# Minibinder variants against an HNH endonuclease family protein

The target is an HNH endonuclease family protein from Lactobacillales.

Target sequence: MVKKLIAFASQRFTSLTKNDSVFDSGLDTPNYIFNFLDFVLWYQEKHGANRGIKDTDFEFKYRNSVEHFYPQNPNADEGHEKLPPEELNNFGNLCIMARGHNSLRSNLMPDAKIKEFKATDQSLKFELMQKLAENDGIWYIDQINKHSHRTNVI

Starting binder sequence: MKRFRSPEELERYYKRVFEEKLDAAEAAGATEEEKYDLLKGELMEIWERQGAYIASALLAIEKVIERR

Computed backbone of the complex, before any changes:
């Protein structure tokens, strides 16, 4: 029953965007799309998707801050390059976080952001990006596109 | 309807609503298909009012169905 209701809701979400896909809107993505994705990730993990998401006690809390996983202004003194805007603001580099968890506005690289994200109960999409970054040992354009493609199938 | 400050408030509200509606449907002898159609209709109404509520409603439905 619930799987069918998720499919119905997913179809309706595509009619609310100005683009052909809900995932092509970048920073213009409405907050409730991130919230819906986190619900789907929670539901699928609960039913055996085995994506390595650790926070299975999902609470749908107030979240109003869209955050970059790869930073907008990485520290150039450490040799980190800026991403092109189309990859930086790609849905595959974005997640939503609660304001009470100190939104990540810093230039921290993904590995440092993972350490700062000790309260992981607020973004399942962040946990998924963390898992993919740990598996590949890098977070850059290929990982952003791969993550975006995987989330397009909801 | 009420203004809700958070998704948690929406989830609690919808859990009560869906529990009551499913109880009434079951007491009337509703089939699984009829219960699905009821919930789909409720989601359509929530969607038309504000799509932002849909994730909270789905989470409520999952928690209510899981306990049955």
């Amino acid at each position: 029953m619930v799987k069918k209701l998720i499919a119905f809701a997913s179809q309706r979400f595509t009619s609310l965007t100005k683009n052909d896909s809900v995932f092509d809107s970048g920073l213009d993505t409405p907050n409730y799309i991130f919230n819906f994705l986190d619900f789907v990730l929670w539901y699928q993990e609960k039913h055996g998707a085995n994506r390595g998401i650790k926070d299975t006690d999902f609470e749908f809390k107030y979240r109003n801050s869209v955050e970059h996983f790869y930073p907008q202004n990485p520290n150039a003194d450490e040799g980190h390059e800026k991403l092109p805007p189309e990859e930086l603001n790609n849905f595959g580099n974005l997640c939503i976080m609660a304001r009470g968890h100190n939104s990540l506005r810093s230039n921290l690289m993904p590995d440092a952001k993972i350490k700062e994200f000790k309260a992981t109960d607020q973004s399942l999409k962040f946990e998924l990006m963390q898992k993919l970054a740990e598996n590949d040992g890098i977070w850059y354009i290929d990982q952003i596109n791969k993550h975006s493609h995987r989330t397009n199938v909801i | 309807m009420k203004r809700f400050r958070s998704p948690e408030e929406l989830e609690r509200y919808y859990k009560r609503v869906f529990e009551e509606k499913l109880d009434a449907a079951e007491a009337a002898g509703a089939t699984e298909e009829e219960k699905y159609d009821l919930l789909k209709g409720e989601l359509m109404e929530i969607w038309e009012r504000q799509g932002a509520y849909i994730a909270s409603a789905l989470l409520a439905i999952e928690k209510v169905i899981e306990r049955r």

All structures and binding effects described here come from computation rather than measurement.

## Binder helices 2 and 3 against the target's helices

Step 1 introduces L59P into the starting binder, which serves as the first parent, and interaction with the target is predicted to be disfavoured. L59, in helix 3, rests against target F39, W42 and F58, whereas the variant has no reliably modelled binding position. Proline probably both distorts the helix and covers these rings less well. The mutation is dropped.

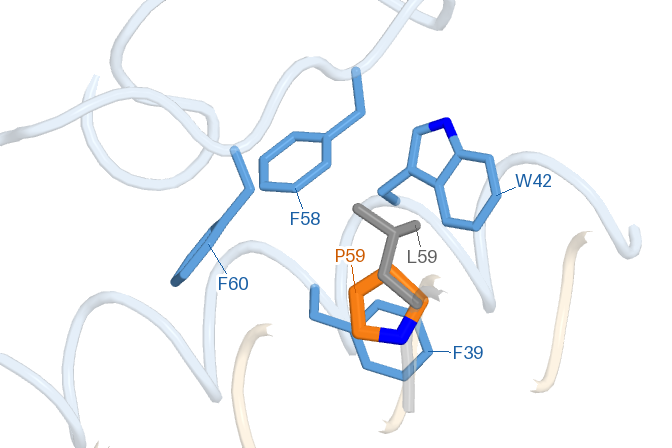
L59P is overlaid on the parent's pose, with the old side chain gray, the new one orange and target F39, W42, F58 and F60 blue. Each close-up shows one of several predicted models, with close polar atoms joined by dashes; the discussion ignores those that don't recur across predictions.

In step 2, according to the structural model, I65V leaves binding essentially unaffected. The shorter helix 3 side chain gives up target V2 and only grazes target M1, while binder A55 loses contact with target F60. These contacts appear to matter little, and the parent keeps I65.

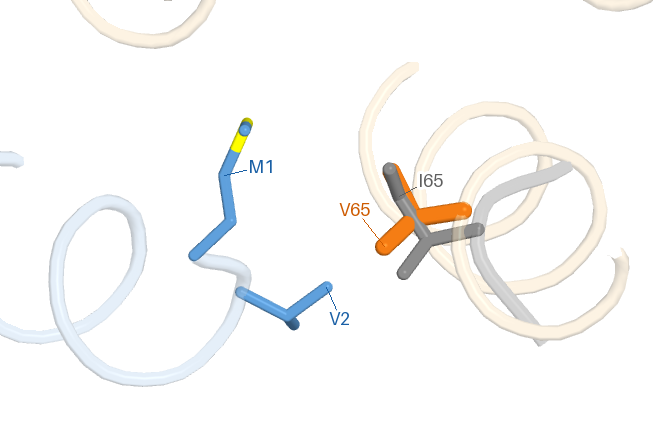
I65V is shown with target M1 and V2.

Step 3, Y36W, is a predicted regression from the parent. Y36, in helix 2, lies across target M1, K4 and L5. The tryptophan variant cannot be placed with confidence, perhaps because its larger ring fits this end of the target poorly. Y36 stays.

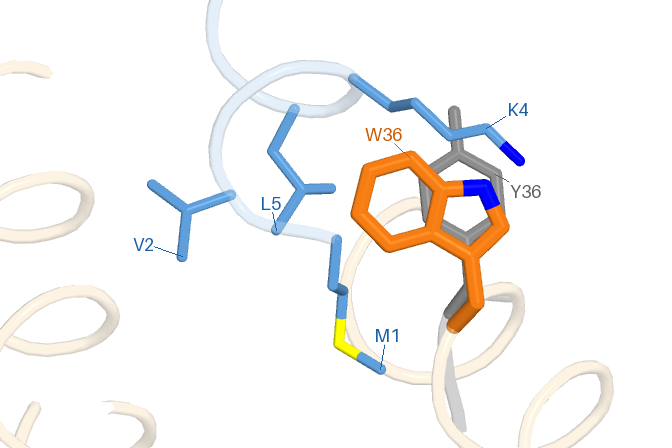
Y36W is overlaid on the parent's pose beside target M1, V2, K4 and L5.

In step 4, W47Y+I65L is predicted to give a poorer binder than the parent. W47, in helix 2, contacts target R12, F13 and L16, and I65 contacts target V2. The variant's placement is uncertain, and the loss cannot be assigned to either mutation. Neither is kept.

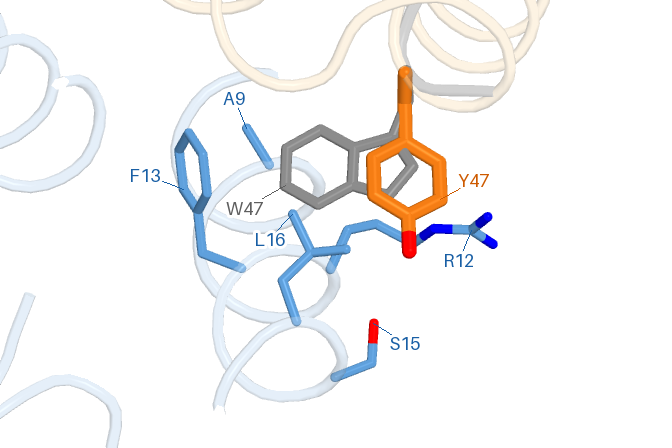
W47Y is overlaid on the parent's pose beside target A9, R12, F13, S15 and L16.

With I54F, in step 5, interaction is expected to be disfavoured. I54, in helix 3, only brushes target F13. A phenyl ring could in principle reach further, but no dependable complex emerges, so the space may not accommodate it. I54 remains.

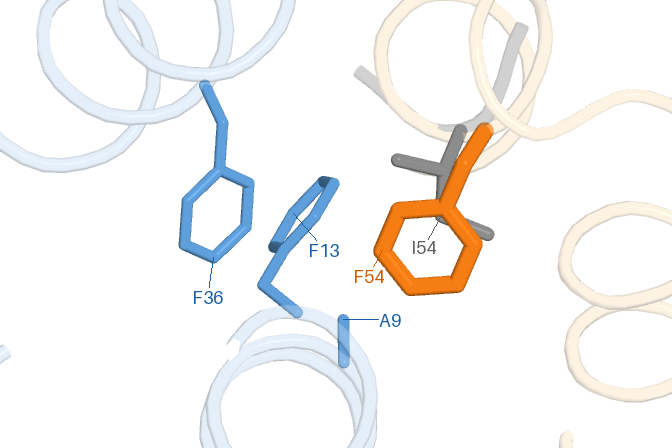
I54F is overlaid on the parent's pose beside target A9, F13 and F36.

In step 6, the model indicates that Y36K decreases binding. The tyrosine's contacts with target M1, K4 and L5 give way to an unresolved interface. Lysine removes the ring and may bring a repelling positive charge near target K4. The parent is unchanged.

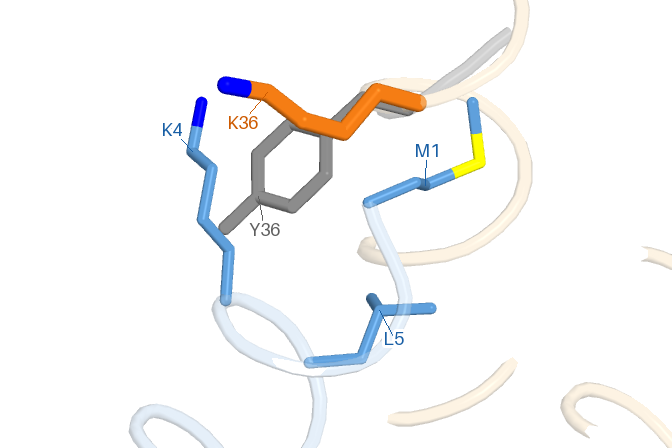
Y36K is overlaid on the parent's pose beside target M1, K4 and L5.

Step 7, A55E, is computed to fall behind the parent. A55, in helix 3, sits against target N35 and F60. The variant's contacts are unreliable, but glutamate is plausibly too long and too polar for a space occupied by a methyl group. A55 is retained.

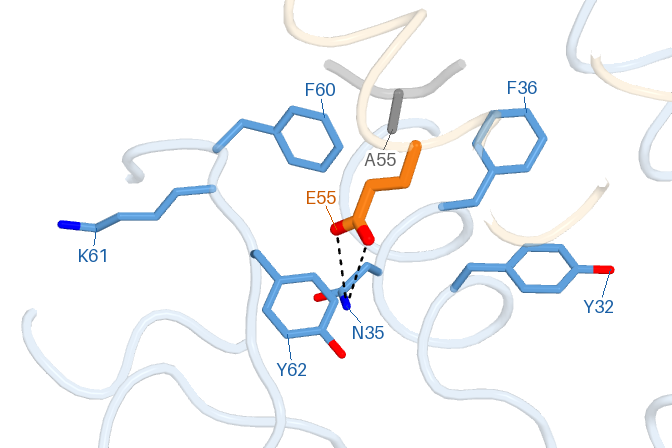
A55E is shown with target Y32, N35, F36, F60, K61 and Y62.

In step 8, W47F is predicted to make the binder poorer and is not kept. Phenylalanine remains aromatic, yet no trustworthy arrangement replaces the tryptophan's contacts with target R12, F13 and L16. A ring alone seems insufficient here.

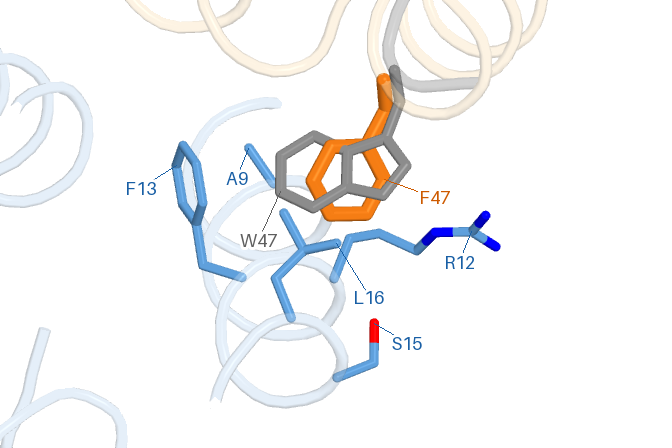
W47F is overlaid on the parent's pose beside target A9, R12, F13, S15 and L16.

Under K40N+L58Y, in step 9, interaction is predicted to be disfavoured. In the parent, K40 of helix 2 lies along target F8, and L58 of helix 3 meets target F36 and F39. The variant has no well-defined pose. Either the shorter asparagine or the bulkier, more polar tyrosine could be responsible, and both are discarded.

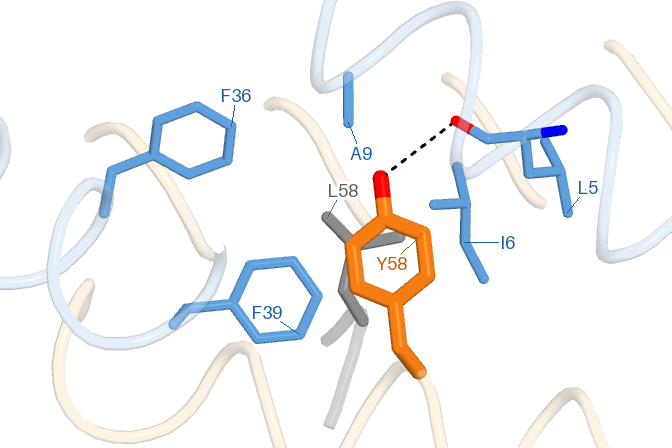
L58Y is shown with target L5, I6, A9, F36 and F39.

In step 10, W47K decreases modelled binding. The contacts with target R12, F13 and L16 can no longer be established with confidence. Lysine likely suits this patch poorly, since it brings a positive charge close to an arginine and to nonpolar side chains. The parent keeps W47.

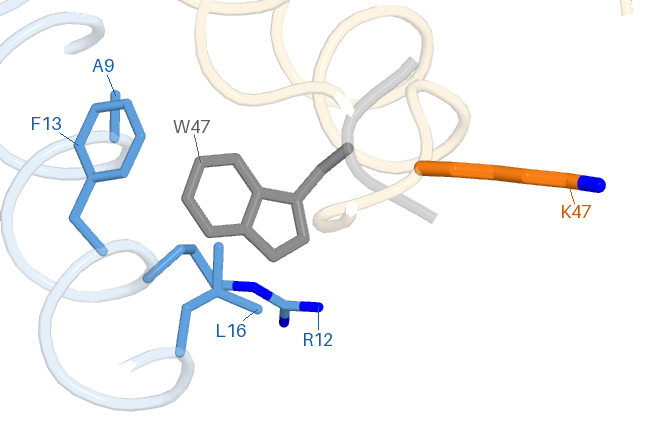
W47K is overlaid on the parent's pose beside target A9, R12, F13 and L16.

## Target F8 and the loop around target F60

Step 11, M44A, is a predicted improvement on the parent. Methionine and alanine at this helix 2 position both contact target F8, so the contacts do not explain the gain. Alanine favours helices and may let the surfaces meet without ordering a long, flexible side chain. The variant becomes the parent.

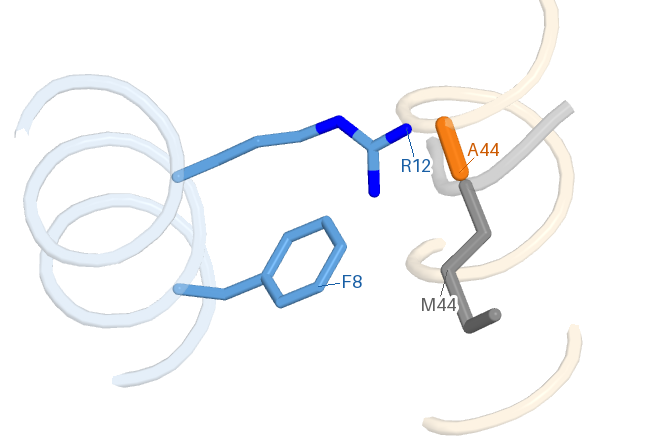
M44A is shown with target F8 and R12.

In step 12, S56A is predicted to leave the binder far poorer than the new parent. S56, in helix 3, touches F60 in a target loop, while the alanine variant cannot be positioned reliably. Only a hydroxyl group is removed, and the contacts do not account for so large a loss. The mutation is dropped.

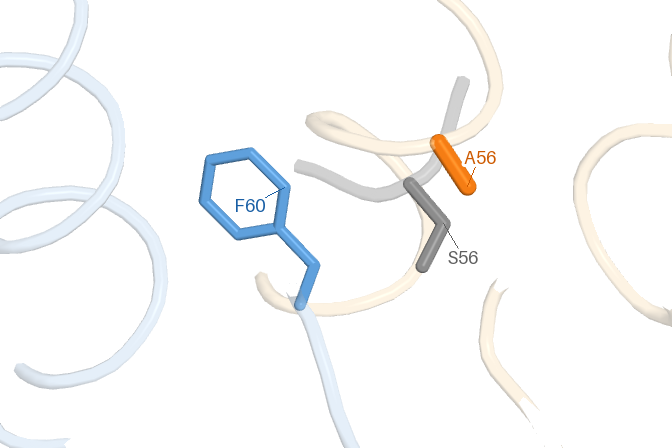
S56A is shown with target F60.

With S56I, in step 13, interaction is expected to be favoured. The side chain's contact shifts from target F60 to target Y62. Since isoleucine surpasses serine and alanine falls far below it, a hydroxyl is apparently not essential, and reach towards the loop's rings may matter more. S56I joins M44A in the parent.

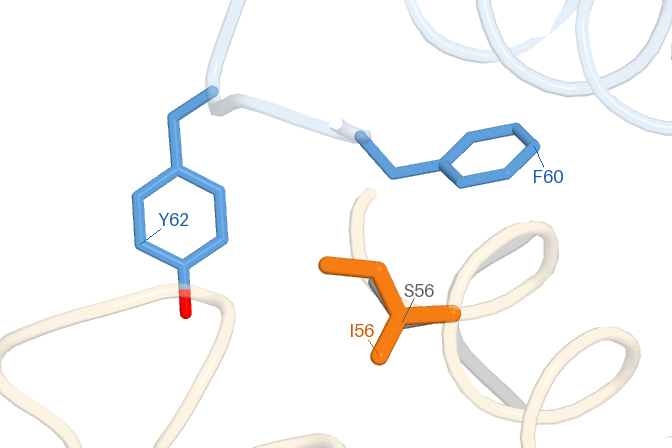
S56I is shown with target F60 and Y62.

## The target's N-terminus and K46

In step 14, according to the model, E32L decreases binding. E32, in helix 2, scarcely reaches target M1; leucine settles against it, and binder I65 also gains contact with it. These added contacts do not explain the decline, which may reflect the cost of a nonpolar residue at an exposed edge. E32 stays.

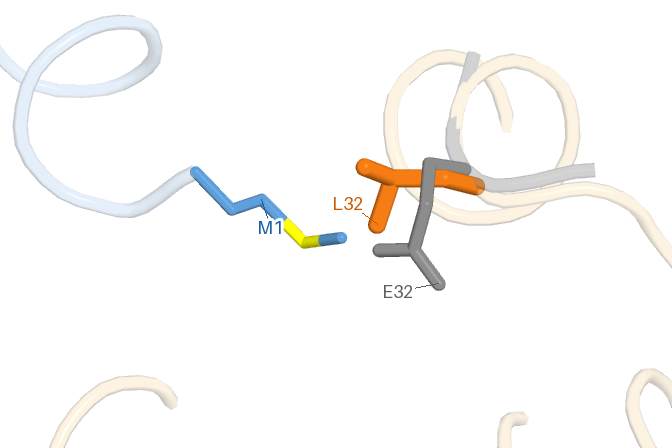
E32L is shown with target M1.

Step 15, Y36W+E62M, is a large predicted regression. W36 keeps target K4 and L5 but loses M1. In helix 3, E62 contacts target W42 and Y43 and forms a salt bridge with target K46, whereas M62 contacts target V2, F39 and W42 without that bridge. Binder E66 also loses its bridge to K46, and binder L59 separates from target W42. New contacts from binder L43, W47 and L58 to target F8, F36 and A9, respectively, do not compensate. Lost charge pairing is a plausible cause, but Y36W is unfavourable alone in step 3, so the effect of E62M is not isolated. Neither mutation is kept.

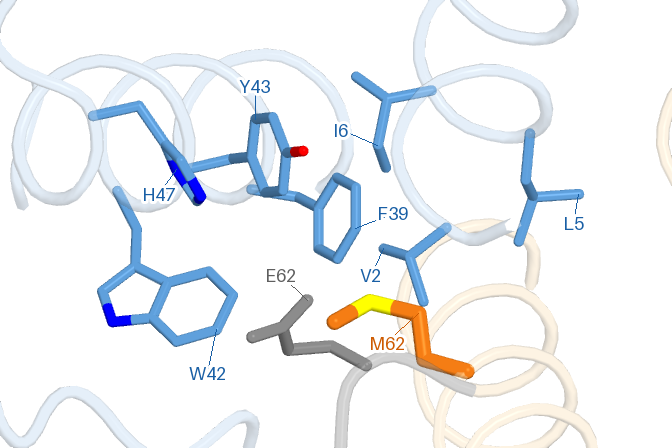
E62M is shown with target V2, L5, I6, F39, W42, Y43 and H47.

## Target F13, Y32 and the interface margins

In step 16, W47I+G51P is predicted to give a far better binder than the parent. W47 at this stage contacts target A9, R12, F13 and Y32, and isoleucine keeps all but Y32. In helix 3, P51 rests against that tyrosine, which G51 hardly reaches, and binder I54 now engages target F13. The smaller residue at 47 may make room while proline supplies nonpolar surface and a stiffer backbone, although neither mutation can be credited alone. Both are carried forward.

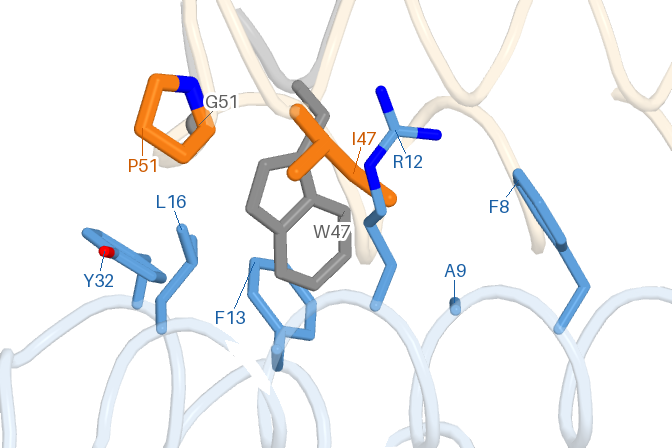
W47I+G51P is shown with target F8, A9, R12, F13, L16 and Y32.

Under L10A, in step 17, interaction is predicted to be about unaffected. L10, in helix 1, leans on target Y62, while alanine makes only a glancing contact. This packing seems to contribute little, and the parent keeps L10.

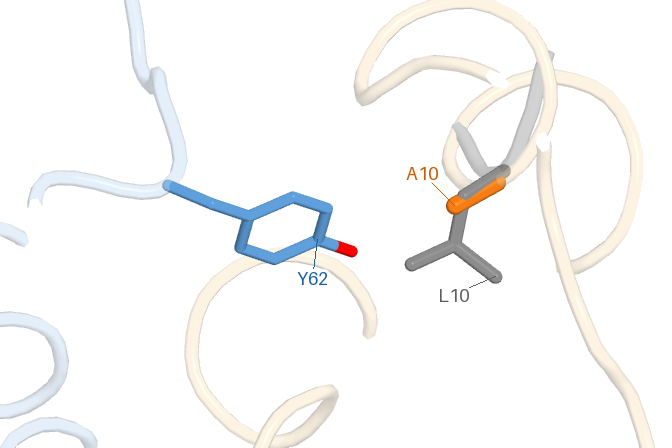
L10A is shown with target Y62.

In step 18, Y36E leaves modelled binding roughly unchanged. Glutamate retains target M1 and K4 but loses L5. Attraction to target K4 could offset the lost packing, which would fit the decline with lysine, although no salt bridge is seen and the parent differs from that used for Y36K and Y36W. Y36 is retained.

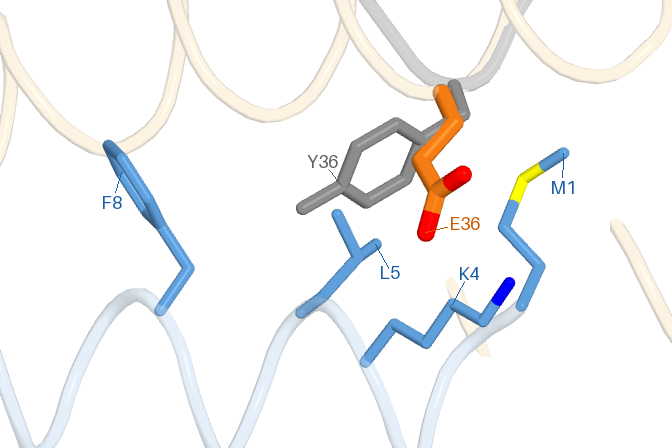
Y36E is shown with target M1, K4, L5 and F8.

## The whole interface

The best design overall is M44A+W47I+G51P+S56I. It is predicted to bind far better than the starting binder, and its interface is modelled with confidence.

Final binder sequence: MKRFRSPEELERYYKRVFEEKLDAAEAAGATEEEKYDLLKGELAEIIERQPAYIAIALLAIEKVIERR

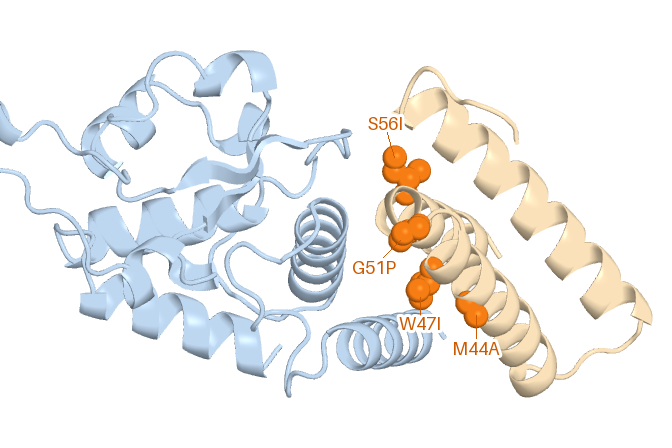
The final complex is shown with the target pale blue, the binder pale orange and the side chains that differ from the start as orange spheres.

The predictions favour a largely aliphatic face on binder helices 2 and 3, set against the target's aromatic and other nonpolar residues. Binder L58 and L59 together cover target F36, F39, W42 and F60, and binder I54 meets target F13 and F36. Binder L39, L43 and I61 gather around target L5, though no step tests them. Small side chains are preferred at binder positions 44 and 55, opposite target F8 and N35. Isoleucine suits binder position 56, where it contacts target F60 in the final complex, and the binder pair I47 and P51 suits the patch formed by target A9, R12, F13 and Y32.

Around this core, the predictions favour keeping binder E62 and E66 paired with target K46, glutamate at binder position 32, and tyrosine or glutamate at 36. They argue against giving the binder proline at 59, glutamate at 55, alanine at 56, phenylalanine at 47 or 54, tryptophan at 36, or lysine at 36 or 47, near the target's positive charges. Fit appears to matter more than size, since larger side chains and added contacts do not by themselves improve predicted binding.